The surface that the binder covers is an uneven patch of a small, compact domain: greasy side chains from strands and helices, edged by charged residues and crossed by a short loop. The target is a 2Fe-2S ferredoxin-type domain-containing protein from Chlamydiota, a family best known for carrying electrons on an iron-sulfur cluster.

Target sequence: MVKIKFHQAQKELNVSSGSEFLDIPGLPIQFGCKHGTCGTCSIRILCGMENLTKISPREGQTLKQKDLDPTHRLACQCAINGPVEIF

In that patch, I45 and L46 lie on a strand beside R44, M49 and E50 follow in a helix, and L63 and K64 belong to another. The loop running L68, D69, P70, T71 offers a greasy residue, an acid, a proline and a small polar residue in a row. H7, I55, H72 and F87 complete the site.

The binder is a nanobody, a single antibody domain that binds mainly through three loops, CDR1 to CDR3. Its residues are numbered sequentially along the chain.

Starting design: QVQLVESGGGLVQPGGSLRLSCAASGFTLNDYYNYWVRQAPGKGPEWLSHMSAKSGTIKYTDSVKGRFTISRDNAKNTLYLQMNSLKPDDTAVYYCVAASAKYNSPPYWGQGTQVTVSS

Co-folded model of the target and the binder:
């Protein structure tokens, strides 16, 4: 089990390692296209960036196009393999 | 070894000014996104400002626009935050953060410097 902590929403969850954010119920995250192109699911990572799936070139391109700095990820493109804290 | 060290915090009256410094060692600040983040007691972190790697494009959160100015001295490898027109609500620990322009890299954090604005 790995912990996900949301600082702004003041919420914590424990999930199985390897869980995809799209499959975790009750996250305080708004999803849109779910394909890493719209940017609606952007989240800012406080710590634990290394515990998320590696960023693909498509996700990276979308973050750049949406002017999101490198502390961000697209949640719909992420699975969690260790503790992560999110704003 | 990578290190960020903040300084310049302290006690100041409302309406006053402070300049925070963040000295970096072990890496070049200009190759990284540089941020100021603050955390007040009992609140979540608030990302105040950043300066992008290389180009130095600057962004501020609305609560500090017009009062705070981020700058970087590449020769000294030091990031600054000039804080003017300080309010009691600005009381917090202020952190310097550096994030790689390559995504998926963990950011570096300083230990923070306390700023207290007391009426």
């Amino acid at each position: 089990m790995v912990k996900i902590k949301f600082h702004q929403a003041q919420k914590e969850l424990n999930v199985s390692s390897g869980s995809e954010f799209l499959d975790i119920p009750g996250l305080p995250i708004q999803f849109g296209c779910k394909h890493g192109t719209c940017g609606t699911c952007s989240i800012r990572i406080l710590c634990g960036m290394e515990n998320l799936t590696k960023i693909s070139p498509r996700e990276g391109q979308t973050l750049k196009q949406k002017d999101l700095d490198p502390t961000h990820r697209l949640a719909c493109q992420c699975a969690i393999n260790g503790p992560v804290e999110i704003f | 070894q990578v290190q960020l060290v903040e300084s310049g915090g302290g006690l100041v009256q409302p309406g006053g000014s402070l300049r925070l410094s963040c000295a970096a060692s072990g890496f070049t600040l200009n190759d990284y996104y540089n941020y100021w983040v603050r955390q007040a007691p009992g609140k979540g972190p608030e990302w105040l400002s950043h300066m992008s790697a290389k180009s130095g494009t600057i962004k501020y959160t609305d609560s500090v626009k017009g009062r705070f100015t981020i700058s970087r001295d590449n020769a000294k490898n030091t990031l600054y935050l000039q804080m003017n027109s300080l309010k009691p609500d600005d009381t917090a620990v202020y952190y310097c953060v550096a994030a790689s322009a390559k995504y998926n890299s963990p950011p570096y954090w300083g230990q923070g410097t306390q700023v207290t604005v007391s009426s």

Structures and outcomes alike are computed by a structure prediction model, and no experiment has checked them. The starting design has no confidently predicted placement on the target, so its contacts can't be read. Each variant is compared with the working design, the best one so far.

## Y33L

What happens when Y33, an aromatic residue in CDR1, becomes leucine? The calculation disfavors the replacement, and the working design keeps Y33. Leucine is still greasy but loses the flat ring and the hydroxyl. Neither version is placed with confidence, so no contact explains the result.

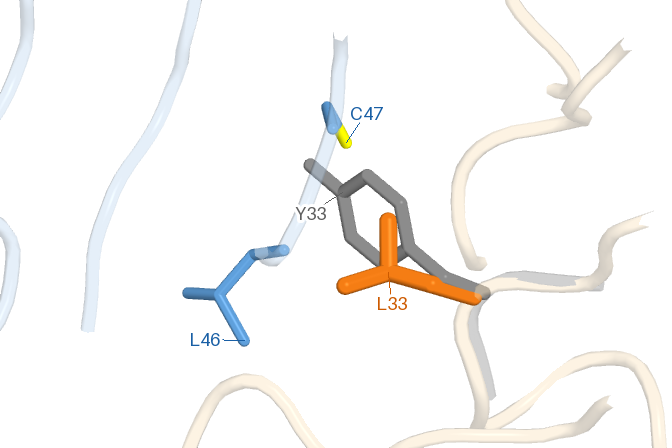
Y33L, with the old side chain in gray, the new one in orange and target residues L46 and C47 in blue; the old binder is laid onto the new pose. The close-ups each come from a single predicted structure, whose polar contacts are dashed; the description keeps to bonds found in a majority of the models.

## Y35D

Can Y35, at the end of CDR1, give way to a small acid? Y35D is disfavored by the calculation, so Y35 stays. The change swaps a large ring for a short, negatively charged side chain. With no reliable pose before or after, the cause remains open.

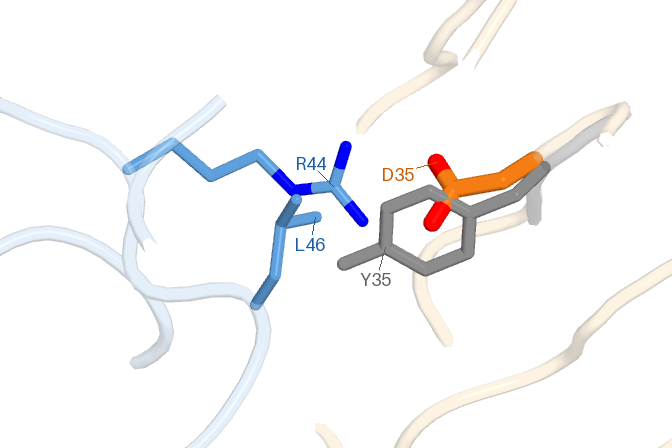
Y35D, with target residues R44 and L46 drawn and the old binder laid onto the new pose.

## N104I

Does a greasy, branched side chain suit position 104, in the middle of CDR3? Replacing N104 with isoleucine is disfavored, and asparagine remains. The variant trades a polar side chain for a water-avoiding one, but the model doesn't settle on a placement that would show where either points.

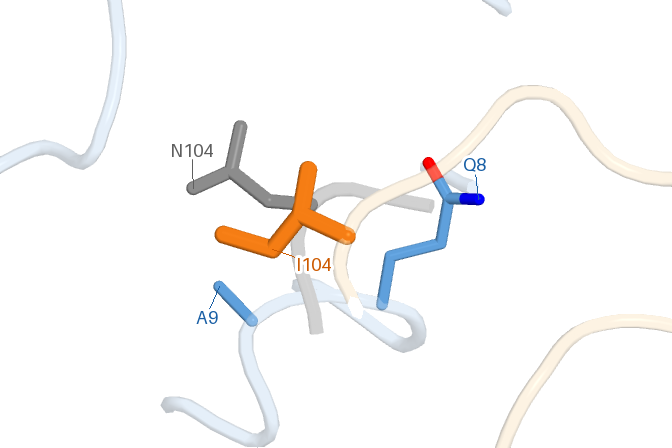
N104I, with target residues Q8 and A9 drawn and the old binder laid onto the new pose.

## N104K

What if the same asparagine becomes a long, positively charged lysine? This replacement, too, is disfavored by the calculation, and N104 is kept. So neither grease nor positive charge helps here, though without a confident pose the contacts can't say why.

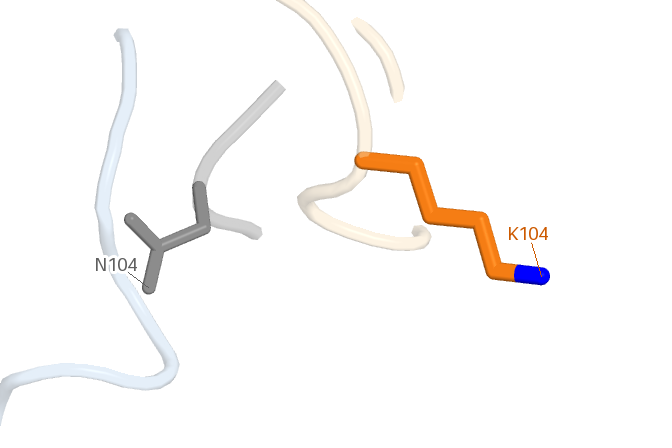
N104K, with the old binder laid onto the new pose and no target residue close enough to be drawn.

## Y35K, S100T and S105L

How does the working design respond to three replacements at once: Y35K in CDR1, with S100T and S105L in CDR3? The calculation disfavors the set, and none of the three is carried forward. Lysine replaces a ring with a charged chain, threonine adds a little bulk, and leucine turns a small polar residue greasy. The blame can't be divided among them, and no dependable contacts exist to help.

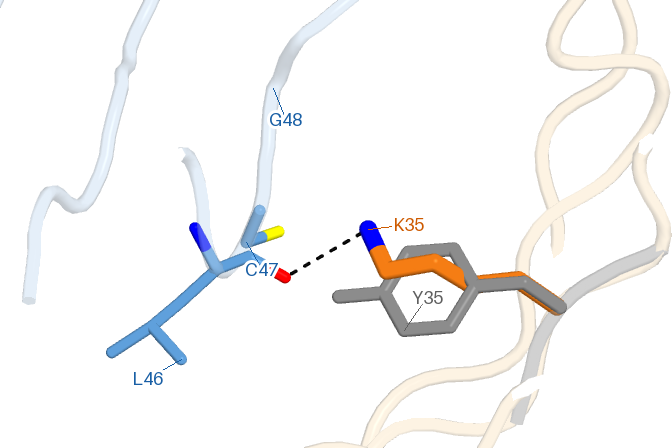
Y35K from the triple variant, with target residues L46, C47 and G48 drawn and the old binder laid onto the new pose.

## Y35W

If position 35 keeps an aromatic ring but a bigger one, is that better? Y35W is disfavored, so tyrosine stays in the working design. Tryptophan preserves the aromatic character while adding bulk. The placement is uncertain on both sides of the change, and the contacts leave the result unexplained.

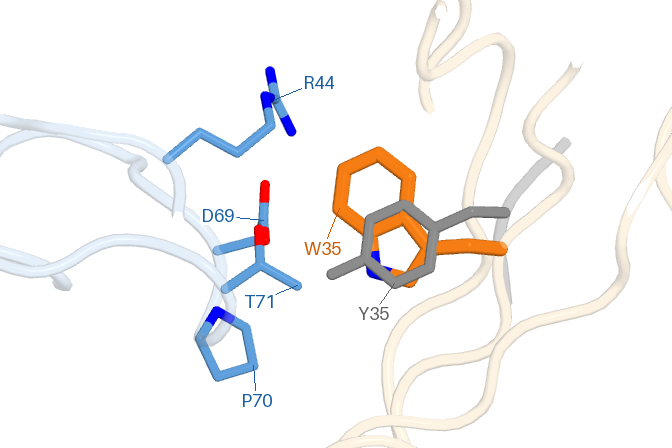
Y35W, with target residues R44, D69, P70 and T71 drawn.

## N104G

What if position 104 gives up its side chain altogether? The calculation favors N104G, and glycine enters the working design. A pose can now be read, in which G104 lightly touches the target's M49 and I55. Glycine gives a loop more freedom than any other residue, so a plausible inference is that CDR3 settles more easily against this greasy spot. The old contacts are unknown, which keeps that tentative.

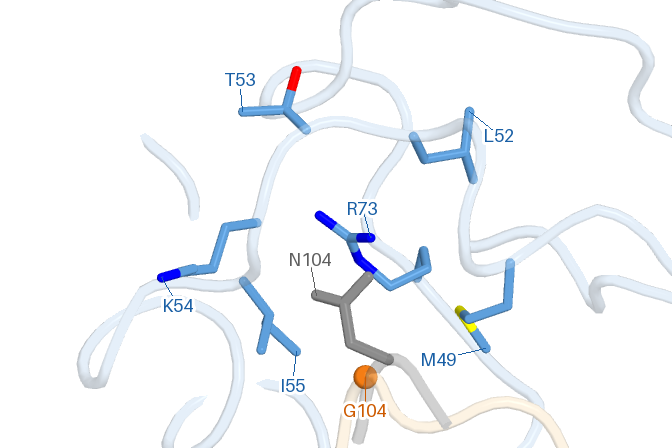
N104G, with target residues M49, L52, T53, K54, I55 and R73 drawn.

## H50F

Would H50, in CDR2, do better as a phenylalanine? The replacement is disfavored, and histidine stays. In the working design H50 makes a slight contact with the target's D69; F50 makes no lasting contact with the target at all. A likely reason is polarity, since a greasy ring has little to offer an acid.

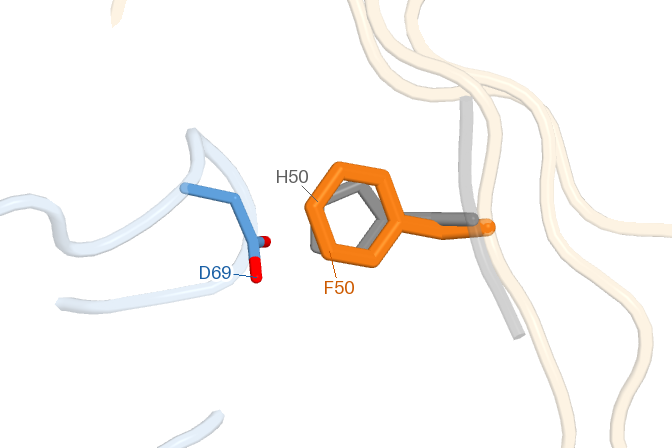
H50F, with target residue D69 drawn.

## A99F

Is there room for a large ring at A99, near the start of CDR3? The calculation strongly disfavors A99F, and alanine is retained. A99 lies lightly against the target's P70 and T71, whereas the variant loses its confident placement entirely. Size is the probable problem: a small residue fits close to that loop, and a bulky one may not.

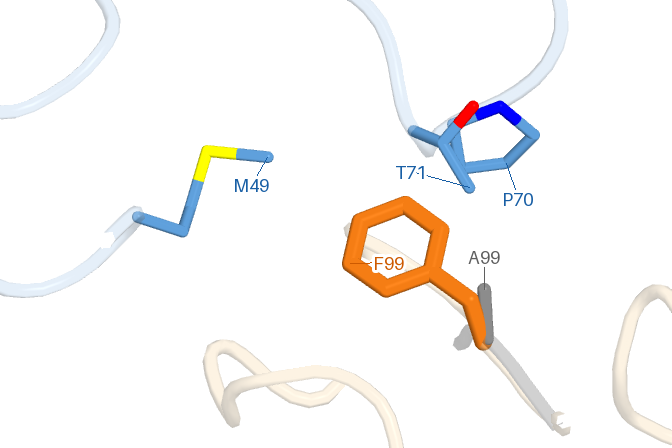
A99F, with target residues M49, P70 and T71 drawn and the variant laid onto the earlier design's pose.

## Y33W, K102D and S105M

What do three replacements do together: Y33W in CDR1, with K102D and S105M in CDR3? The set is favored by the calculation, and all three join the working design. W33 rests against the target's D69 and P70, just as Y33 did. Position 102 has no steady contact with either side chain, and position 105 makes only a slight one with M49 before and after. The listed contacts hardly change, so they don't explain the gain, and no single replacement can claim it.

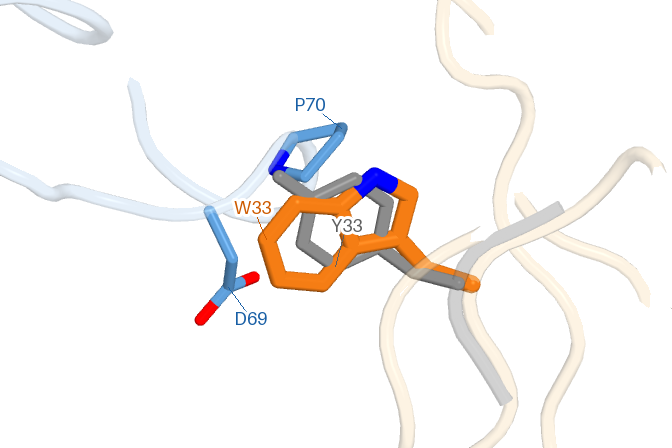
Y33W from the triple variant, with target residues D69 and P70 drawn.

## P107I

Near the end of CDR3, what does isoleucine do in place of P107? The calculation strongly favors this single replacement, and I107 is carried forward. The proline has no steady contact with the target, while the isoleucine packs against I45 and T71. The natural inference is that a greasy, branched side chain fills a place beside I45 that the proline leaves unused.

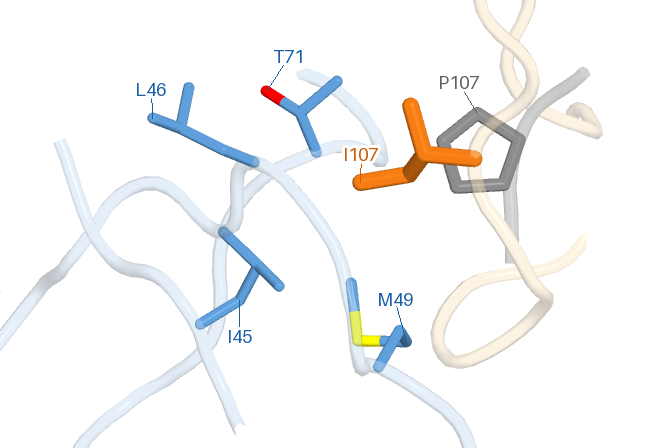
P107I, with target residues I45, L46, M49 and T71 drawn.

## G104P

Can the glycine at 104 be exchanged for proline, the stiffest residue? G104P is disfavored, and glycine stays. The variant does gain contacts: P104 and its neighbor P106 pack against E50, and Y103 against M49. But Y103 loses its packing on L63 and K64, along with its side chain's hydrogen bond to the backbone of L68. Proline's rigidity probably pulls the loop away from an arrangement that serves Y103 better.

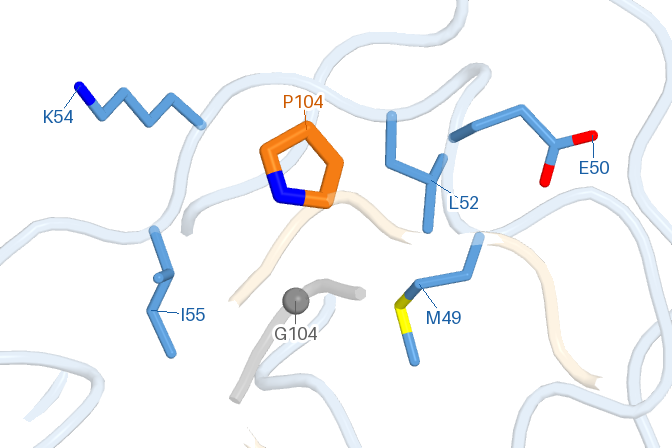
G104P, with target residues M49, E50, L52, K54 and I55 drawn.

## I107S

How much depends on the greasy character of I107? Serine in its place is disfavored by the calculation, so isoleucine remains. I107 packs on I45 and T71; S107 keeps only a faint touch on T71. A short polar side chain is a poor match for greasy I45, which fits the loss.

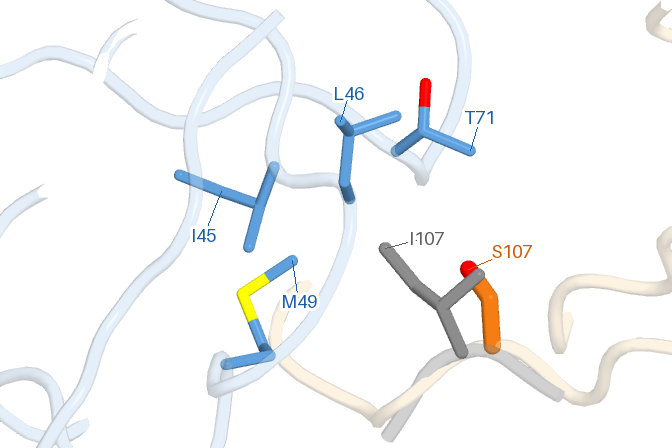
I107S, with target residues I45, L46, M49 and T71 drawn.

## M105R

Does it matter whether position 105 is greasy or positively charged? The calculation neither favors nor disfavors M105R, and the working design keeps methionine. Both side chains brush M49 and do little else. A residue with so slight a role can plausibly change character at little cost.

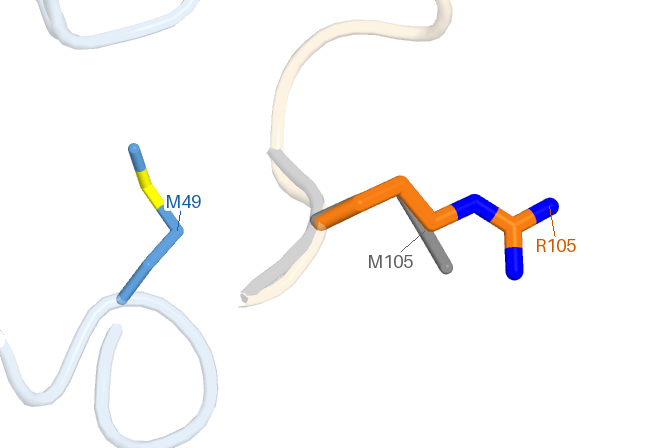
M105R, with target residue M49 drawn.

## Y35F

With a readable pose in hand, what is the hydroxyl of Y35 worth? Y35F comes out level with the working design, which stays as it is. Y35 has a hydrogen bond to the target's D69 and packs on D69 and T71. F35 loses the bond but keeps all the packing, which suggests that the ring matters more than the hydroxyl.

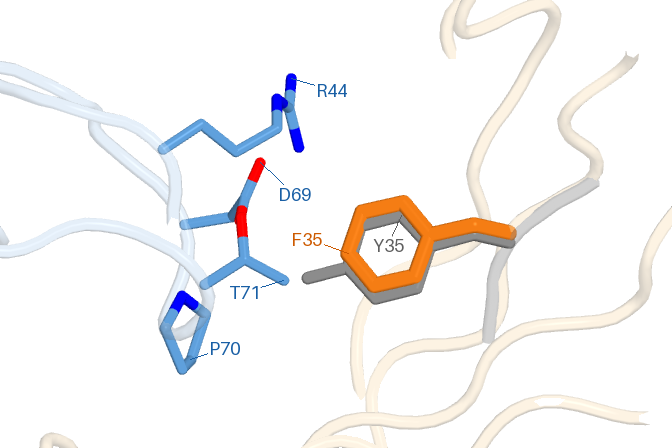
Y35F, with target residues R44, D69, P70 and T71 drawn.

## Y35T

What if the ring goes and a small side chain with a hydroxyl takes its place? Y35T is strongly disfavored, and Y35 stays. T35 has no steady contact with the target, so both the hydrogen bond to D69 and the packing vanish. Nearby, W47 no longer packs on T71, and Y103 leaves D69 while gaining a hydrogen bond to the backbone of K64. Threonine is probably just too small to fill the space.

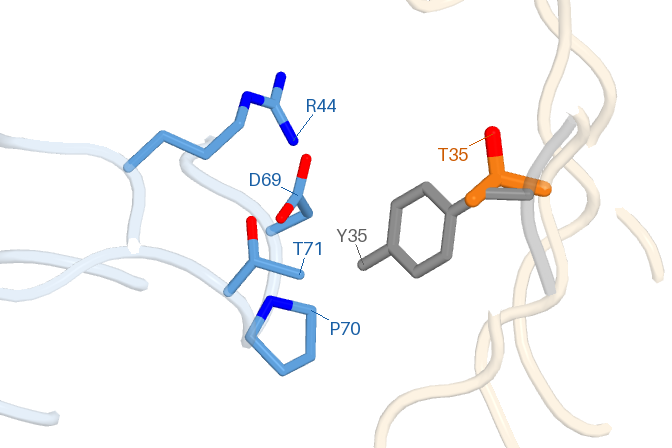
Y35T, with target residues R44, D69, P70 and T71 drawn.

## M105G

Can position 105 do without a side chain? The calculation sees no real difference between M105G and the working design, so methionine is kept. G105 still touches M49 lightly, and Y103 trades packing on I55 for packing on L68. As the methionine contributes so little contact, its removal plausibly costs little.

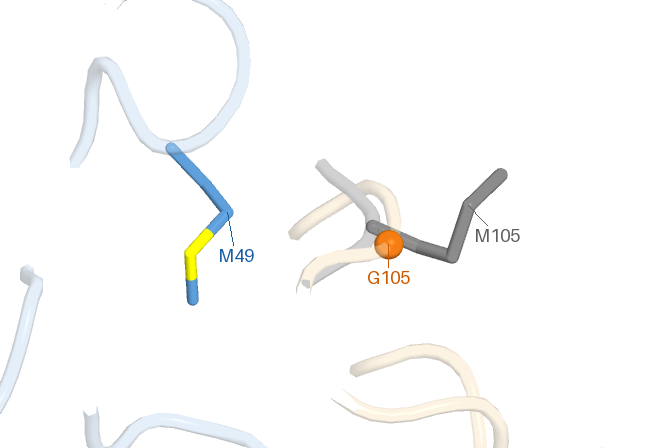
M105G, with target residue M49 drawn.

## Y103D, P106T and I107P

What follows when CDR3 takes three replacements together, Y103D, P106T and I107P? The set is strongly disfavored, and nothing from it is kept. Y103 packs on I55, L63, K64, D69 and P70, and its side chain hydrogen-bonds to the backbone of L68; D103 only grazes I55. T106 retains a slight touch on E50 but not M49, and P107 loses I45 and T71. The whole pose shifts, and W47 gives up L46 and T71. Losing a large aromatic and a greasy side chain together is a reasonable explanation, though their shares can't be separated.

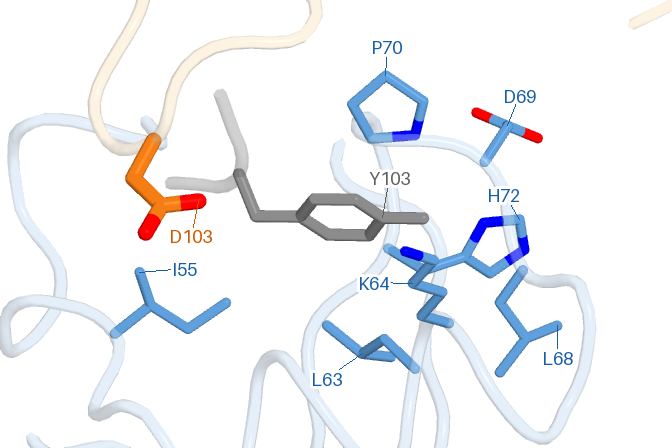
Y103D from the triple variant, with target residues I55, L63, K64, L68, D69, P70 and H72 drawn.

## Y35K, S100P and P106V

Could lysine at 35 work in the current pose, combined with S100P and P106V in CDR3? The calculation strongly disfavors the trio, and the working design is unchanged. K35 forms a salt bridge with D69 and still packs on T71, but it also sits near R44, which carries the same charge. P100 keeps a light touch on P70, V106 packs on E50, and W47 loses T71. Repulsion from R44 may contribute, but the three replacements can't be told apart.

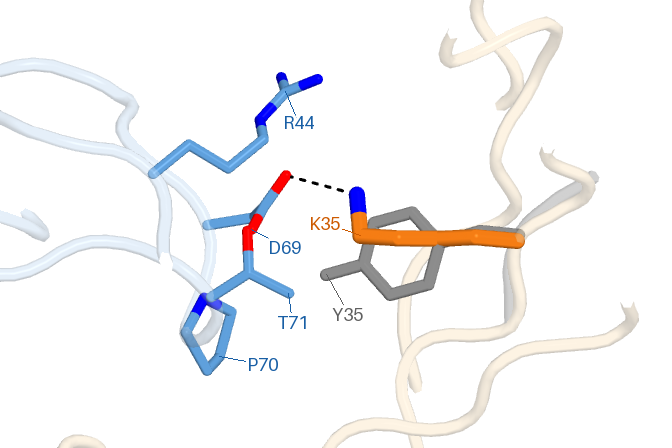
Y35K from the triple variant, with target residues R44, D69, P70 and T71 drawn.

## The final design

The best design overall carries five replacements: Y33W, K102D, N104G, S105M and P107I. The calculation strongly favors it over the start, and its predicted interface is confident.

Final design: QVQLVESGGGLVQPGGSLRLSCAASGFTLNDYWNYWVRQAPGKGPEWLSHMSAKSGTIKYTDSVKGRFTISRDNAKNTLYLQMNSLKPDDTAVYYCVAASADYGMPIYWGQGTQVTVSS

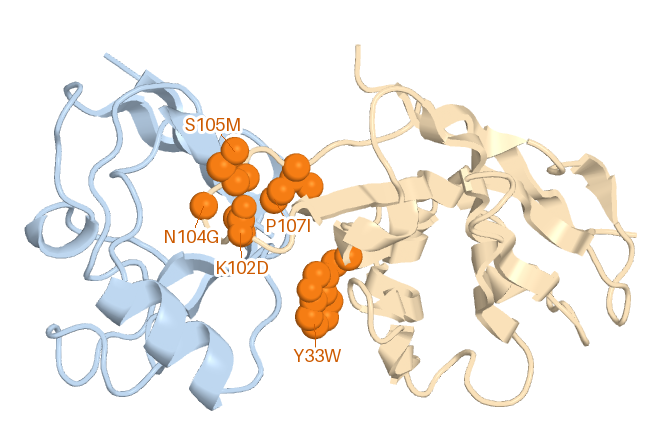
The whole final complex, with the target in pale blue, the binder in pale orange and the side chains that differ from the start as orange spheres.

## What this target wants from a binder

The predictions favor a broad, mostly aromatic and greasy contact surface. At position 35, a ring the size of tyrosine or phenylalanine serves well against D69 and T71. Threonine fails there, tryptophan and aspartate did no better in the unplaced starting design, and lysine lost both times in mixed company. Position 33 holds an aromatic residue against D69 and P70, but tryptophan's advantage over tyrosine was never isolated.

In CDR3, Y103 reaches the most target residues, from I55 to P70, and looks worth keeping, although its only replacement came with two others. Position 107 wants a greasy side chain for I45 and T71: isoleucine beats both proline and serine. Position 104 is best as glycine among the five residues tried, and position 99 is best left small. Position 105 tolerates methionine, arginine or glycine, so it is a poor place to look for predicted gains.

The framework contributes too. P45 packs on H7 and F87, W47 spans R44, L46, T71 and F87, and W109 packs on L46 and hydrogen-bonds to its backbone. None of these was varied, but W47 loses contacts in several of the strongly disfavored variants, so changes that disturb it deserve caution.

The things to avoid are bulk at position 99, stiffness at 104, a greasy ring at position 50, and small side chains where position 35 needs a ring. Whether any of these designs binds in reality remains unknown.